Q: An exposed isoleucine on a strand sits amid the antibody's heavy-chain loops. It belongs to the target, the thiamine biosynthesis protein ThiS from Bacteroidales.

Target: MNIKVNNKEMIVPEGSSLSQLSQTLNLPEKGVAIAVNNQMIPRQNWLDKKLAENDQIVVIKAACGG

Starting antibody Fv: VH: QVQLQESGPGLVKPSETLSLTCTVSGGSITNFRYLWGWIRQPPGKGLEWIGSIFVVDPTSYNPSLKSRVTISVDTSKNQFSLKMNSMTAADTAVYYCARADFLITDNLDEGNPVYFAYWGQGTLVTVSS VL: QSALTQPPSVSGAPGQRVAISCTGSSANGGGLGAVHWYQQLPRTAPKLLIYGSSKRASGVPDRFSGSQSGTSASLVITGLQPEDEADYFCQSDDISLKATVFGTGTKVTVL

The two are predicted to dock like this:
Amino acid sequence: MNIKVNNKEMIVPEGSSLSQLSQTLNLPEKGVAIAVNNQMIPRQNWLDKKLAENDQIVVIKAACGG
Amino acid sequence: QVQLQESGPGLVKPSETLSLTCTVSGGSITNFRYLWGWIRQPPGKGLEWIGSIFVVDPTSYNPSLKSRVTISVDTSKNQFSLKMNSMTAADTAVYYCARADFLITDNLDEGNPVYFAYWGQGTLVTVSS
Amino acid sequence: QSALTQPPSVSGAPGQRVAISCTGSSANGGGLGAVHWYQQLPRTAPKLLIYGSSKRASGVPDRFSGSQSGTSASLVITGLQPEDEADYFCQSDDISLKATVFGTGTKVTVL
């Protein structure tokens, strides 16, 4: 299925969770926030958050913060 | 229409601790899209970043100040605060709080740059006997 | 901490063009990420003008423009007006220091 991550097109397997996406993107254990369709998803909910076709995903990781 | 307001003492004695608070209105400090920063400006001189706090951790500090600076949040009051130990005359400056916004990029390896979109009015802190 | 280098001052008559440079201060040709620009009118807080090297903040006139090439960025003011007399600061992130850094500041004088 097709999604957007920071306005870049990306293809992920059907039924992918936000947790699986975070592993694919190699995101660090802390200092990262993710929103799906303008709704912030707390890290504790990433495992249960299923992605859908054309989801708009914003990943925020500070360049200067560690 | 976010607004930031610094508060705290205008006069600090040498070797004592500065404590400042920034009150945020028109938006939540728990908003994951923003960092909250402290910047200072000695009279007639340039801007120096002190540090920034991100609600999902971590706090970042200017390496030259890190040993004596702590930034914290109080989510119930929608405030963030600065403590700076061991004040000297060289620390006399206008202190600003600011909201930093992320520049969203597709370069996830380096992370997102930040810029300070909104500033408080500033508060002068003088270090004098 | 390292600061971004700016000229101390520039001046121009009303209607003229002025340019302000912003360069990395590293002895080895400093890397320069996205650059942001701030205007500071006398006795006021800084105000965002340009972010992401070239994007104007809301309400900023189009006579202000930013650009970046290599390790250098530039703020250009065309059609210089008396209210443009202010201090201007660039800002970027220094990835190696893991820090936010400001430029040394430039005073713009309108003659």

How should I read what follows?

A: All structures and binding outcomes here are computed, with none measured. Antibody residues are marked HC for heavy chain or LC for light chain, and unmarked ones, like that isoleucine, Ile60, are the target's. Numbering runs sequentially along each chain.

Q: The first round is LC Thr100Tyr in CDR-L3, where the threonine only grazes Cys64. What happens?

A: The swap is predicted to improve binding and is kept. Tyrosine packs against Cys64, probably because its long, flat side chain reaches a part of the target's tail that threonine scarcely can.

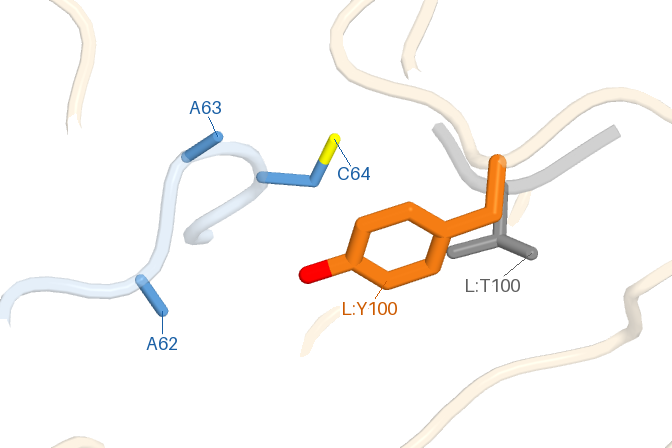
LC Thr100Tyr beside Ala62, Ala63 and Cys64, with the old side chain gray, the new one orange and target residues blue. Each close-up shows one of several predicted models, with close polar atoms joined by dashes; a bond that most other predictions lack is treated as absent in the text.

Q: HC Asn112 in CDR-H3 hydrogen-bonds to the Lys61 backbone through both its main chain and its side chain. What about HC Asn112Arg?

A: It is predicted to destabilize the complex severely, so asparagine stays. Arginine keeps main-chain pairing and lies against Ile60, but the side-chain bond disappears, and HC Ile104 loses Asn6 and Ile60. A short amide seems to fit where a long side chain displaces its neighbors.

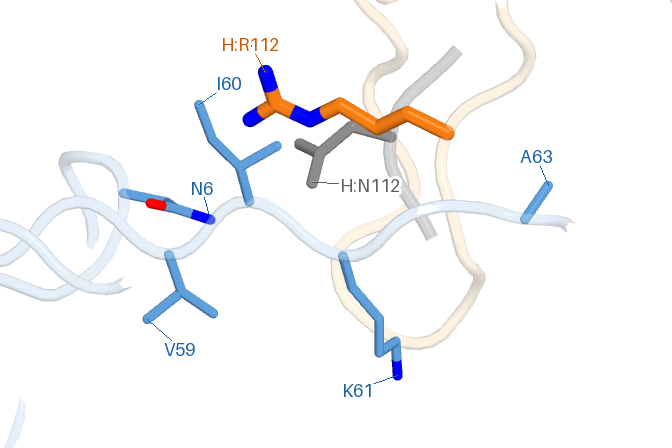
HC Asn112Arg with Asn6, Val59, Ile60, Lys61 and Ala63.

Q: Next is HC Phe54Trp in CDR-H2, where phenylalanine rests on Ile60 and Ala62.

A: This version is predicted to bind better and becomes the best design so far. Tryptophan retains those contacts and extends over Gly31, Val32 and Ala33. The small glycine and alanine likely leave room for its broader ring.

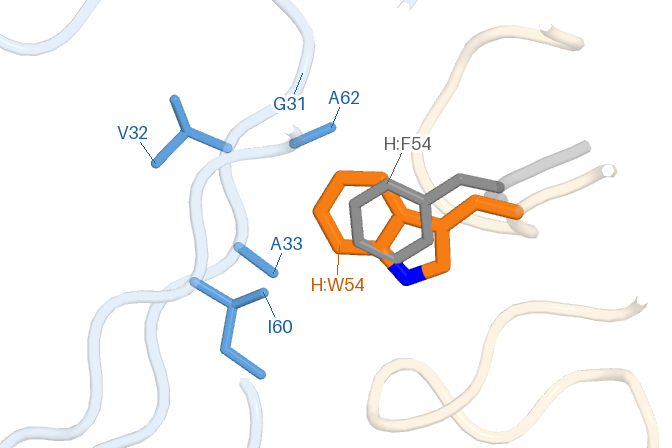
HC Phe54Trp with Gly31, Val32, Ala33, Ile60 and Ala62.

Q: Take HC Trp54Phe + HC Val114Thr + LC Tyr100Thr. The tryptophan covers that patch, the tyrosine meets Cys64, and the valine, in CDR-H3, has no lasting target contact.

A: The combination is computed to be strongly unfavorable and is dropped. HC Phe54 reaches only Gly31 and Ile60, LC Thr100 hardly meets Cys64, and HC Thr114 stays off the target. Undoing both earlier gains plausibly explains it, though the third swap may contribute.

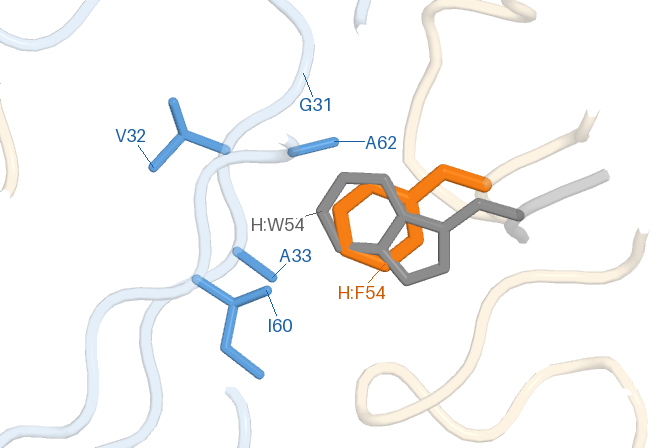
HC Trp54Phe with Gly31, Val32, Ala33, Ile60 and Ala62.

Q: How does HC Glu110Pro fare? This CDR-H3 glutamate just brushes Lys61.

A: Predicted binding is essentially unchanged, and the swap is not adopted. Proline skims Lys61 and Ala63. Some packing is gained elsewhere while hydrogen bonds from HC Ser60 and HC Asp109 are lost, perhaps an even trade.

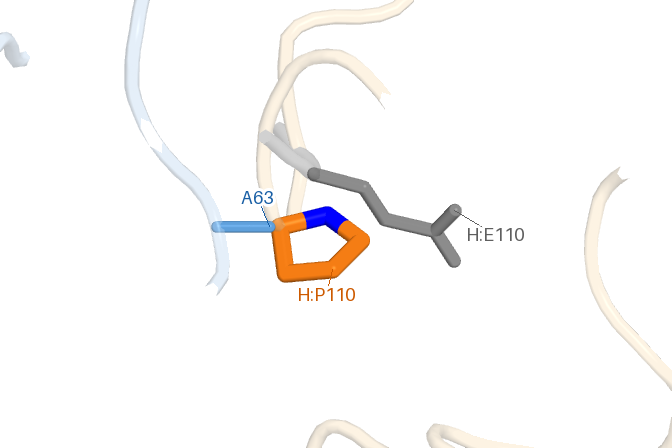
HC Glu110Pro near Ala63.

Q: And HC Val114Ala, where the valine makes no sustained contact with the target?

A: It is computed to be neutral, so valine remains. Alanine also stays clear, suggesting that little at the interface depends on valine's bulk.

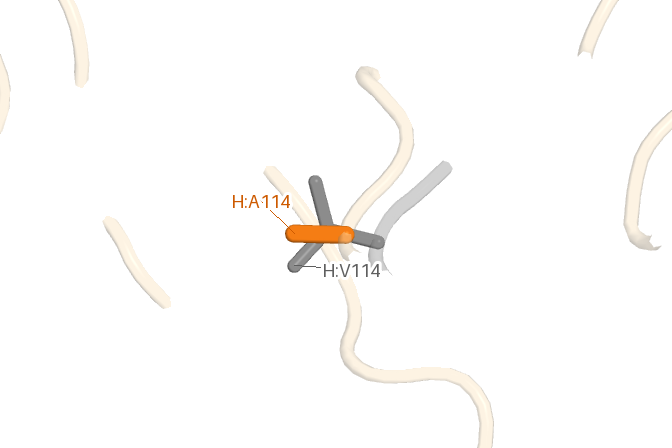
HC Val114Ala, with no target residue near enough to draw.

Q: HC Ile104 in CDR-H3 lies against Asn6 and Ile60. What does HC Ile104Leu do?

A: It is predicted to impair binding and is set aside. Leucine holds Asn6 but lets go of Ile60. The two side chains are similar in size and hydrophobicity, so the position of the branch probably matters.

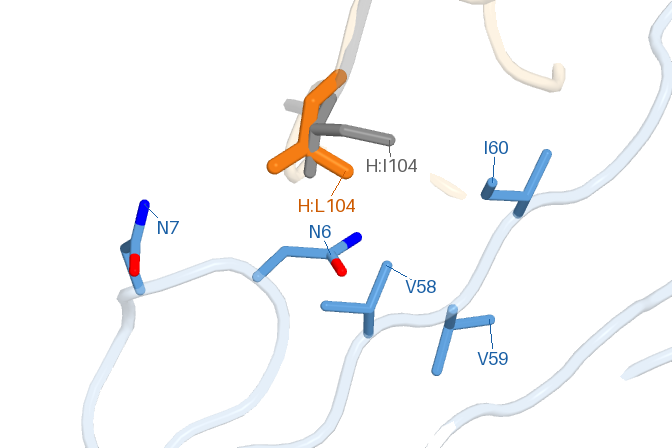
HC Ile104Leu with Asn6, Asn7, Val58, Val59 and Ile60.

Q: Now HC Phe32Leu + HC Asp57Ser + HC Leu108Phe. The CDR-H1 phenylalanine covers Ala33, Ala35, Met40 and Ile60, and the CDR-H2 aspartate grazes Lys30 and Gly31. The CDR-H3 leucine contacts Leu25 and Val59, with a main-chain bond to Lys61.

A: Together they are predicted to destabilize the complex, and none is kept. HC Leu32 shifts to Met40 and Pro42, HC Ser57 bonds to the Gly66 backbone, and HC Phe108 loses Val59 while keeping its other partners. Lost hydrophobic packing may outweigh the new hydrogen bonding, but no single swap can be blamed.

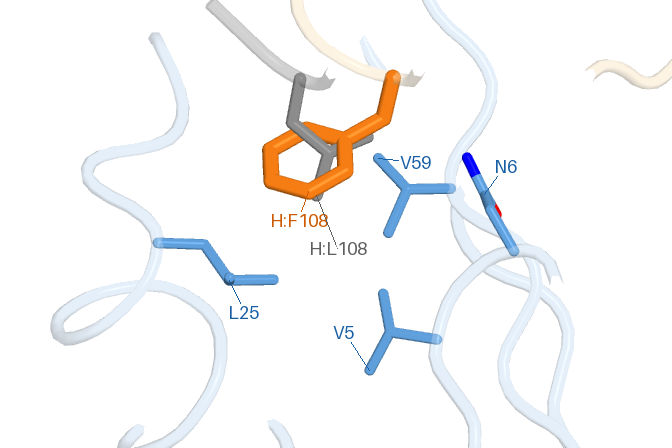
HC Leu108Phe with Val5, Asn6, Leu25 and Val59.

Q: What follows from HC Phe102Gln, replacing a CDR-H3 ring that sits on Ile60?

A: The design is predicted to bind far worse, so phenylalanine stays. Glutamine leaves Ile60 to contact Ala62 and bond to its backbone, while HC Asn112 loses its side-chain bond to Lys61. A polar amide appears a poor substitute for a ring covering a hydrophobic side chain.

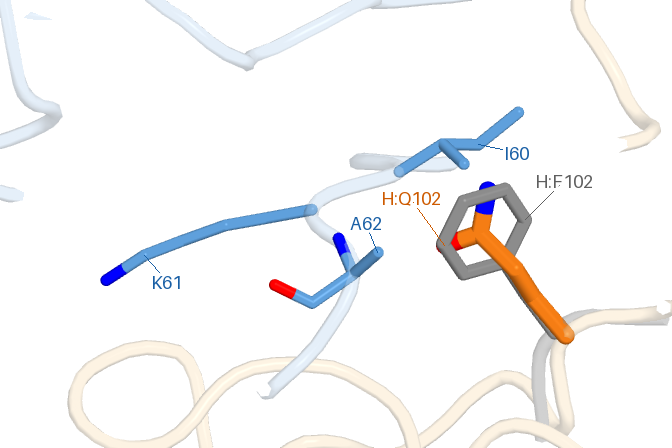
HC Phe102Gln with Ile60, Lys61 and Ala62.

Q: Consider HC Ser60Asn + HC Asp106Pro + HC Glu110Pro. The CDR-H2 serine bonds to the Cys64 backbone and touches Gly65. In CDR-H3, the aspartate lies against Lys8 and the glutamate brushes Lys61.

A: The set is predicted to stabilize the complex, and all three carry forward. HC Asn60 keeps Gly65 but not the bond, HC Pro106 still meets Lys8, and HC Pro110 skims Lys61 through Ala63. HC Ile104 gains Val58, and CDR-L3 gains packing on Ala63 and Cys64. The prolines may stiffen CDR-H3 usefully, but HC Glu110Pro alone was neutral, and the credit cannot be divided.

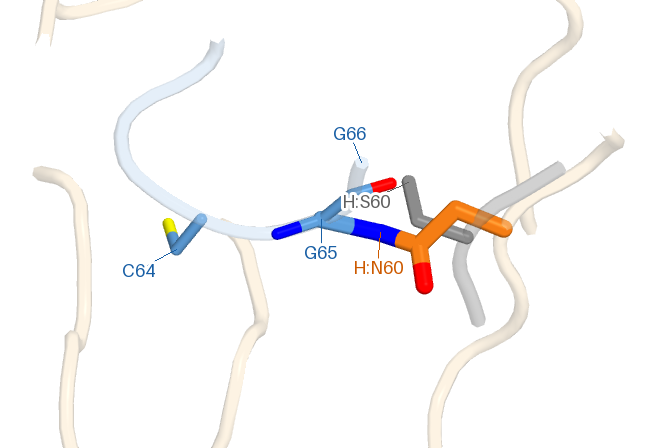
HC Ser60Asn with Cys64, Gly65 and Gly66.

Q: LC Lys55Asn changes a CDR-L2 lysine with no regular target partner. What is the effect?

A: Predicted binding holds level, and lysine is retained. Asparagine finds no partner either, so this charge probably matters little to the interface.

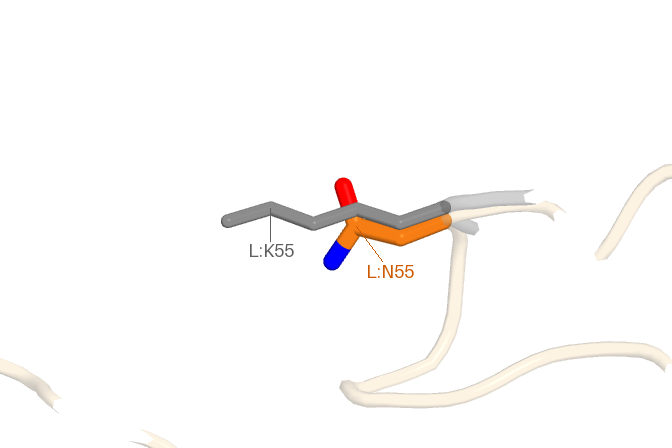
LC Lys55Asn, with no target residue within drawing range.

Q: What about HC Phe32Ile, at the ring spanning Ala33, Ala35, Met40 and Ile60?

A: That swap is computed to be unfavorable and is discarded. Isoleucine keeps Ala33 and Met40 but loses Ala35 and Ile60. Leucine also missed those two, suggesting that it takes a ring's reach to bridge this surface.

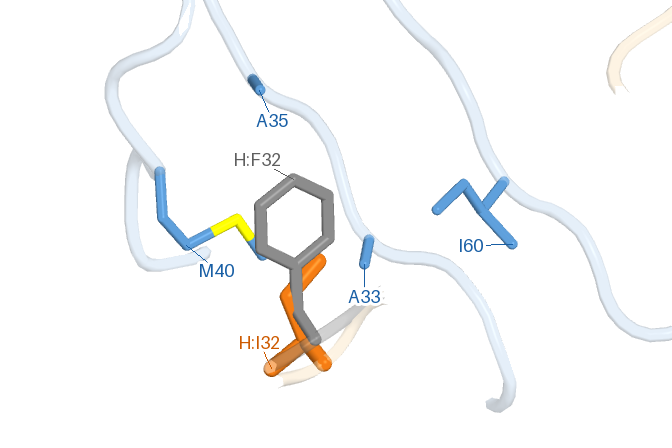
HC Phe32Ile with Ala33, Ala35, Met40 and Ile60.

Q: HC Arg33 in CDR-H1 now only skims Asn38, Val58 and Ile60. How does HC Arg33Lys compare?

A: There is no appreciable change in predicted binding, so arginine stays. Lysine grazes only Ile60. With such light contact, either long, positive side chain seems to serve.

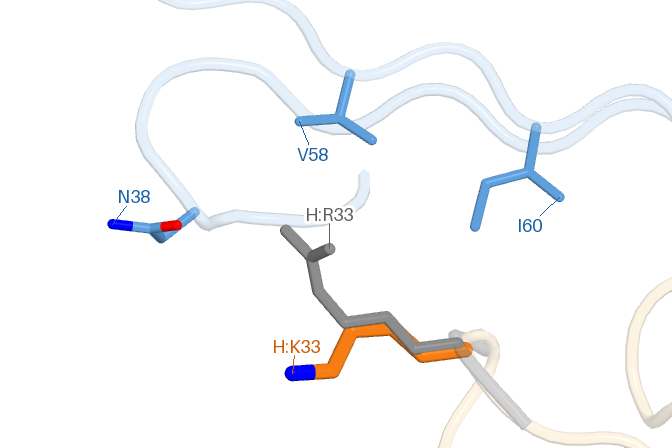
HC Arg33Lys with Asn38, Val58 and Ile60.

Q: And LC Gly29Ile, at a CDR-L1 glycine without any steady hold on the target?

A: It is predicted to improve binding and joins the best design so far. Isoleucine makes no steady contact either. Elsewhere, HC Asp57 bonds to the Gly31 backbone and HC Leu108 packs on Lys61, while packing on Val58 and Ala63 is lost. The contacts do not clearly explain the gain; an indirect effect on loop shape is possible.

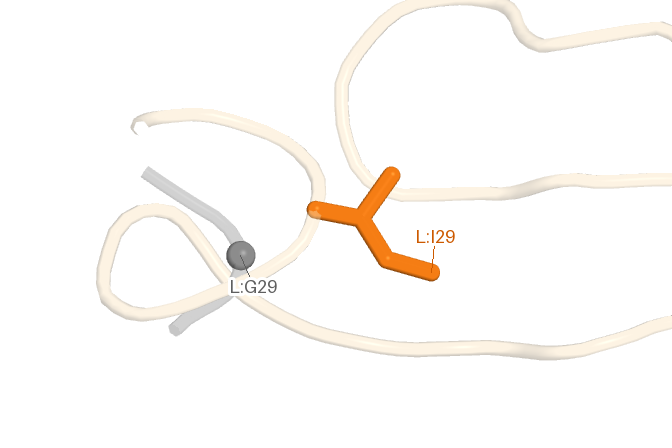
LC Gly29Ile, with the old binder overlaid on the new pose and no target residue close enough to draw.

Q: Try HC Arg33Asn + HC Trp54Phe + LC Leu32Val. The arginine skims Asn38, Val58 and Ile60, the tryptophan covers Gly31 through Ala33 and Ile60, and the CDR-L1 leucine grazes Ala63.

A: This design is predicted to bind worse and is not taken up. HC Asn33 just brushes Ile60, HC Phe54 keeps only Ala33, and LC Val32 loses touch with the target. The smaller ring is a likely contributor, given the earlier comparison at that position, though the other swaps may share the cost.

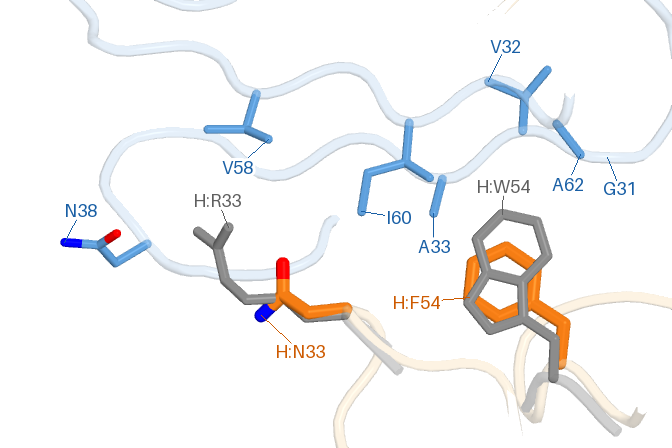
HC Trp54Phe and HC Arg33Asn with Gly31, Val32, Ala33, Asn38, Val58, Ile60 and Ala62.

Q: Which design comes out best overall?

A: The one carrying HC Phe54Trp + HC Ser60Asn + HC Asp106Pro + HC Glu110Pro + LC Gly29Ile + LC Thr100Tyr. It is predicted to bind far better than the start, with a confidently modelled interface in which HC Asn60 does bond to the Cys64 backbone.

Its sequence: VH: QVQLQESGPGLVKPSETLSLTCTVSGGSITNFRYLWGWIRQPPGKGLEWIGSIWVVDPTNYNPSLKSRVTISVDTSKNQFSLKMNSMTAADTAVYYCARADFLITPNLDPGNPVYFAYWGQGTLVTVSS VL: QSALTQPPSVSGAPGQRVAISCTGSSANIGGLGAVHWYQQLPRTAPKLLIYGSSKRASGVPDRFSGSQSGTSASLVITGLQPEDEADYFCQSDDISLKAYVFGTGTKVTVL

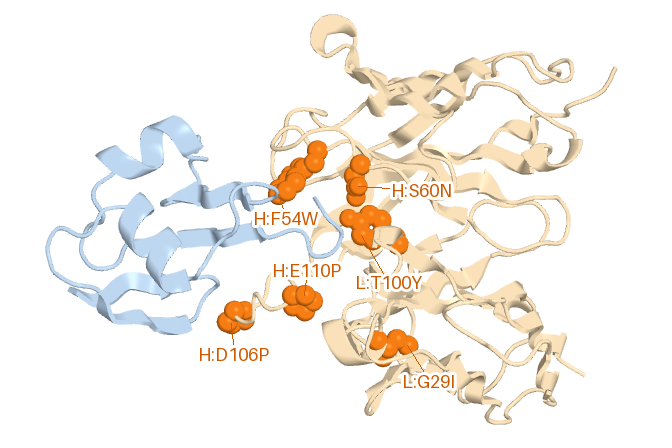
The whole final complex, with the target pale blue, the binder pale orange and side chains that differ from the start as orange spheres.

Q: So what does this target want from a binder?

A: The predictions favor a hydrophobic enclosure around Ile60: phenylalanine rings at HC 32 and HC 102, a beta-branched isoleucine at HC 104, and a broad tryptophan at HC 54 that also covers Gly31 through Ala33. Alongside it, they favor hydrogen bonding between CDR-H3 and Lys61, with a short amide at HC 112, and a tyrosine at LC 100 reaching Cys64. The CDR-H3 prolines and HC Asn60 are supported only as a group, and LC Ile29 helps for unclear reasons.

The modelled interface tolerates the single swaps at HC 33, HC 110, HC 114 and LC 55. What the predictions advise against is shrinking the rings, moving the isoleucine's branch, putting a polar side chain at HC 102, or placing a long, charged one at HC 112.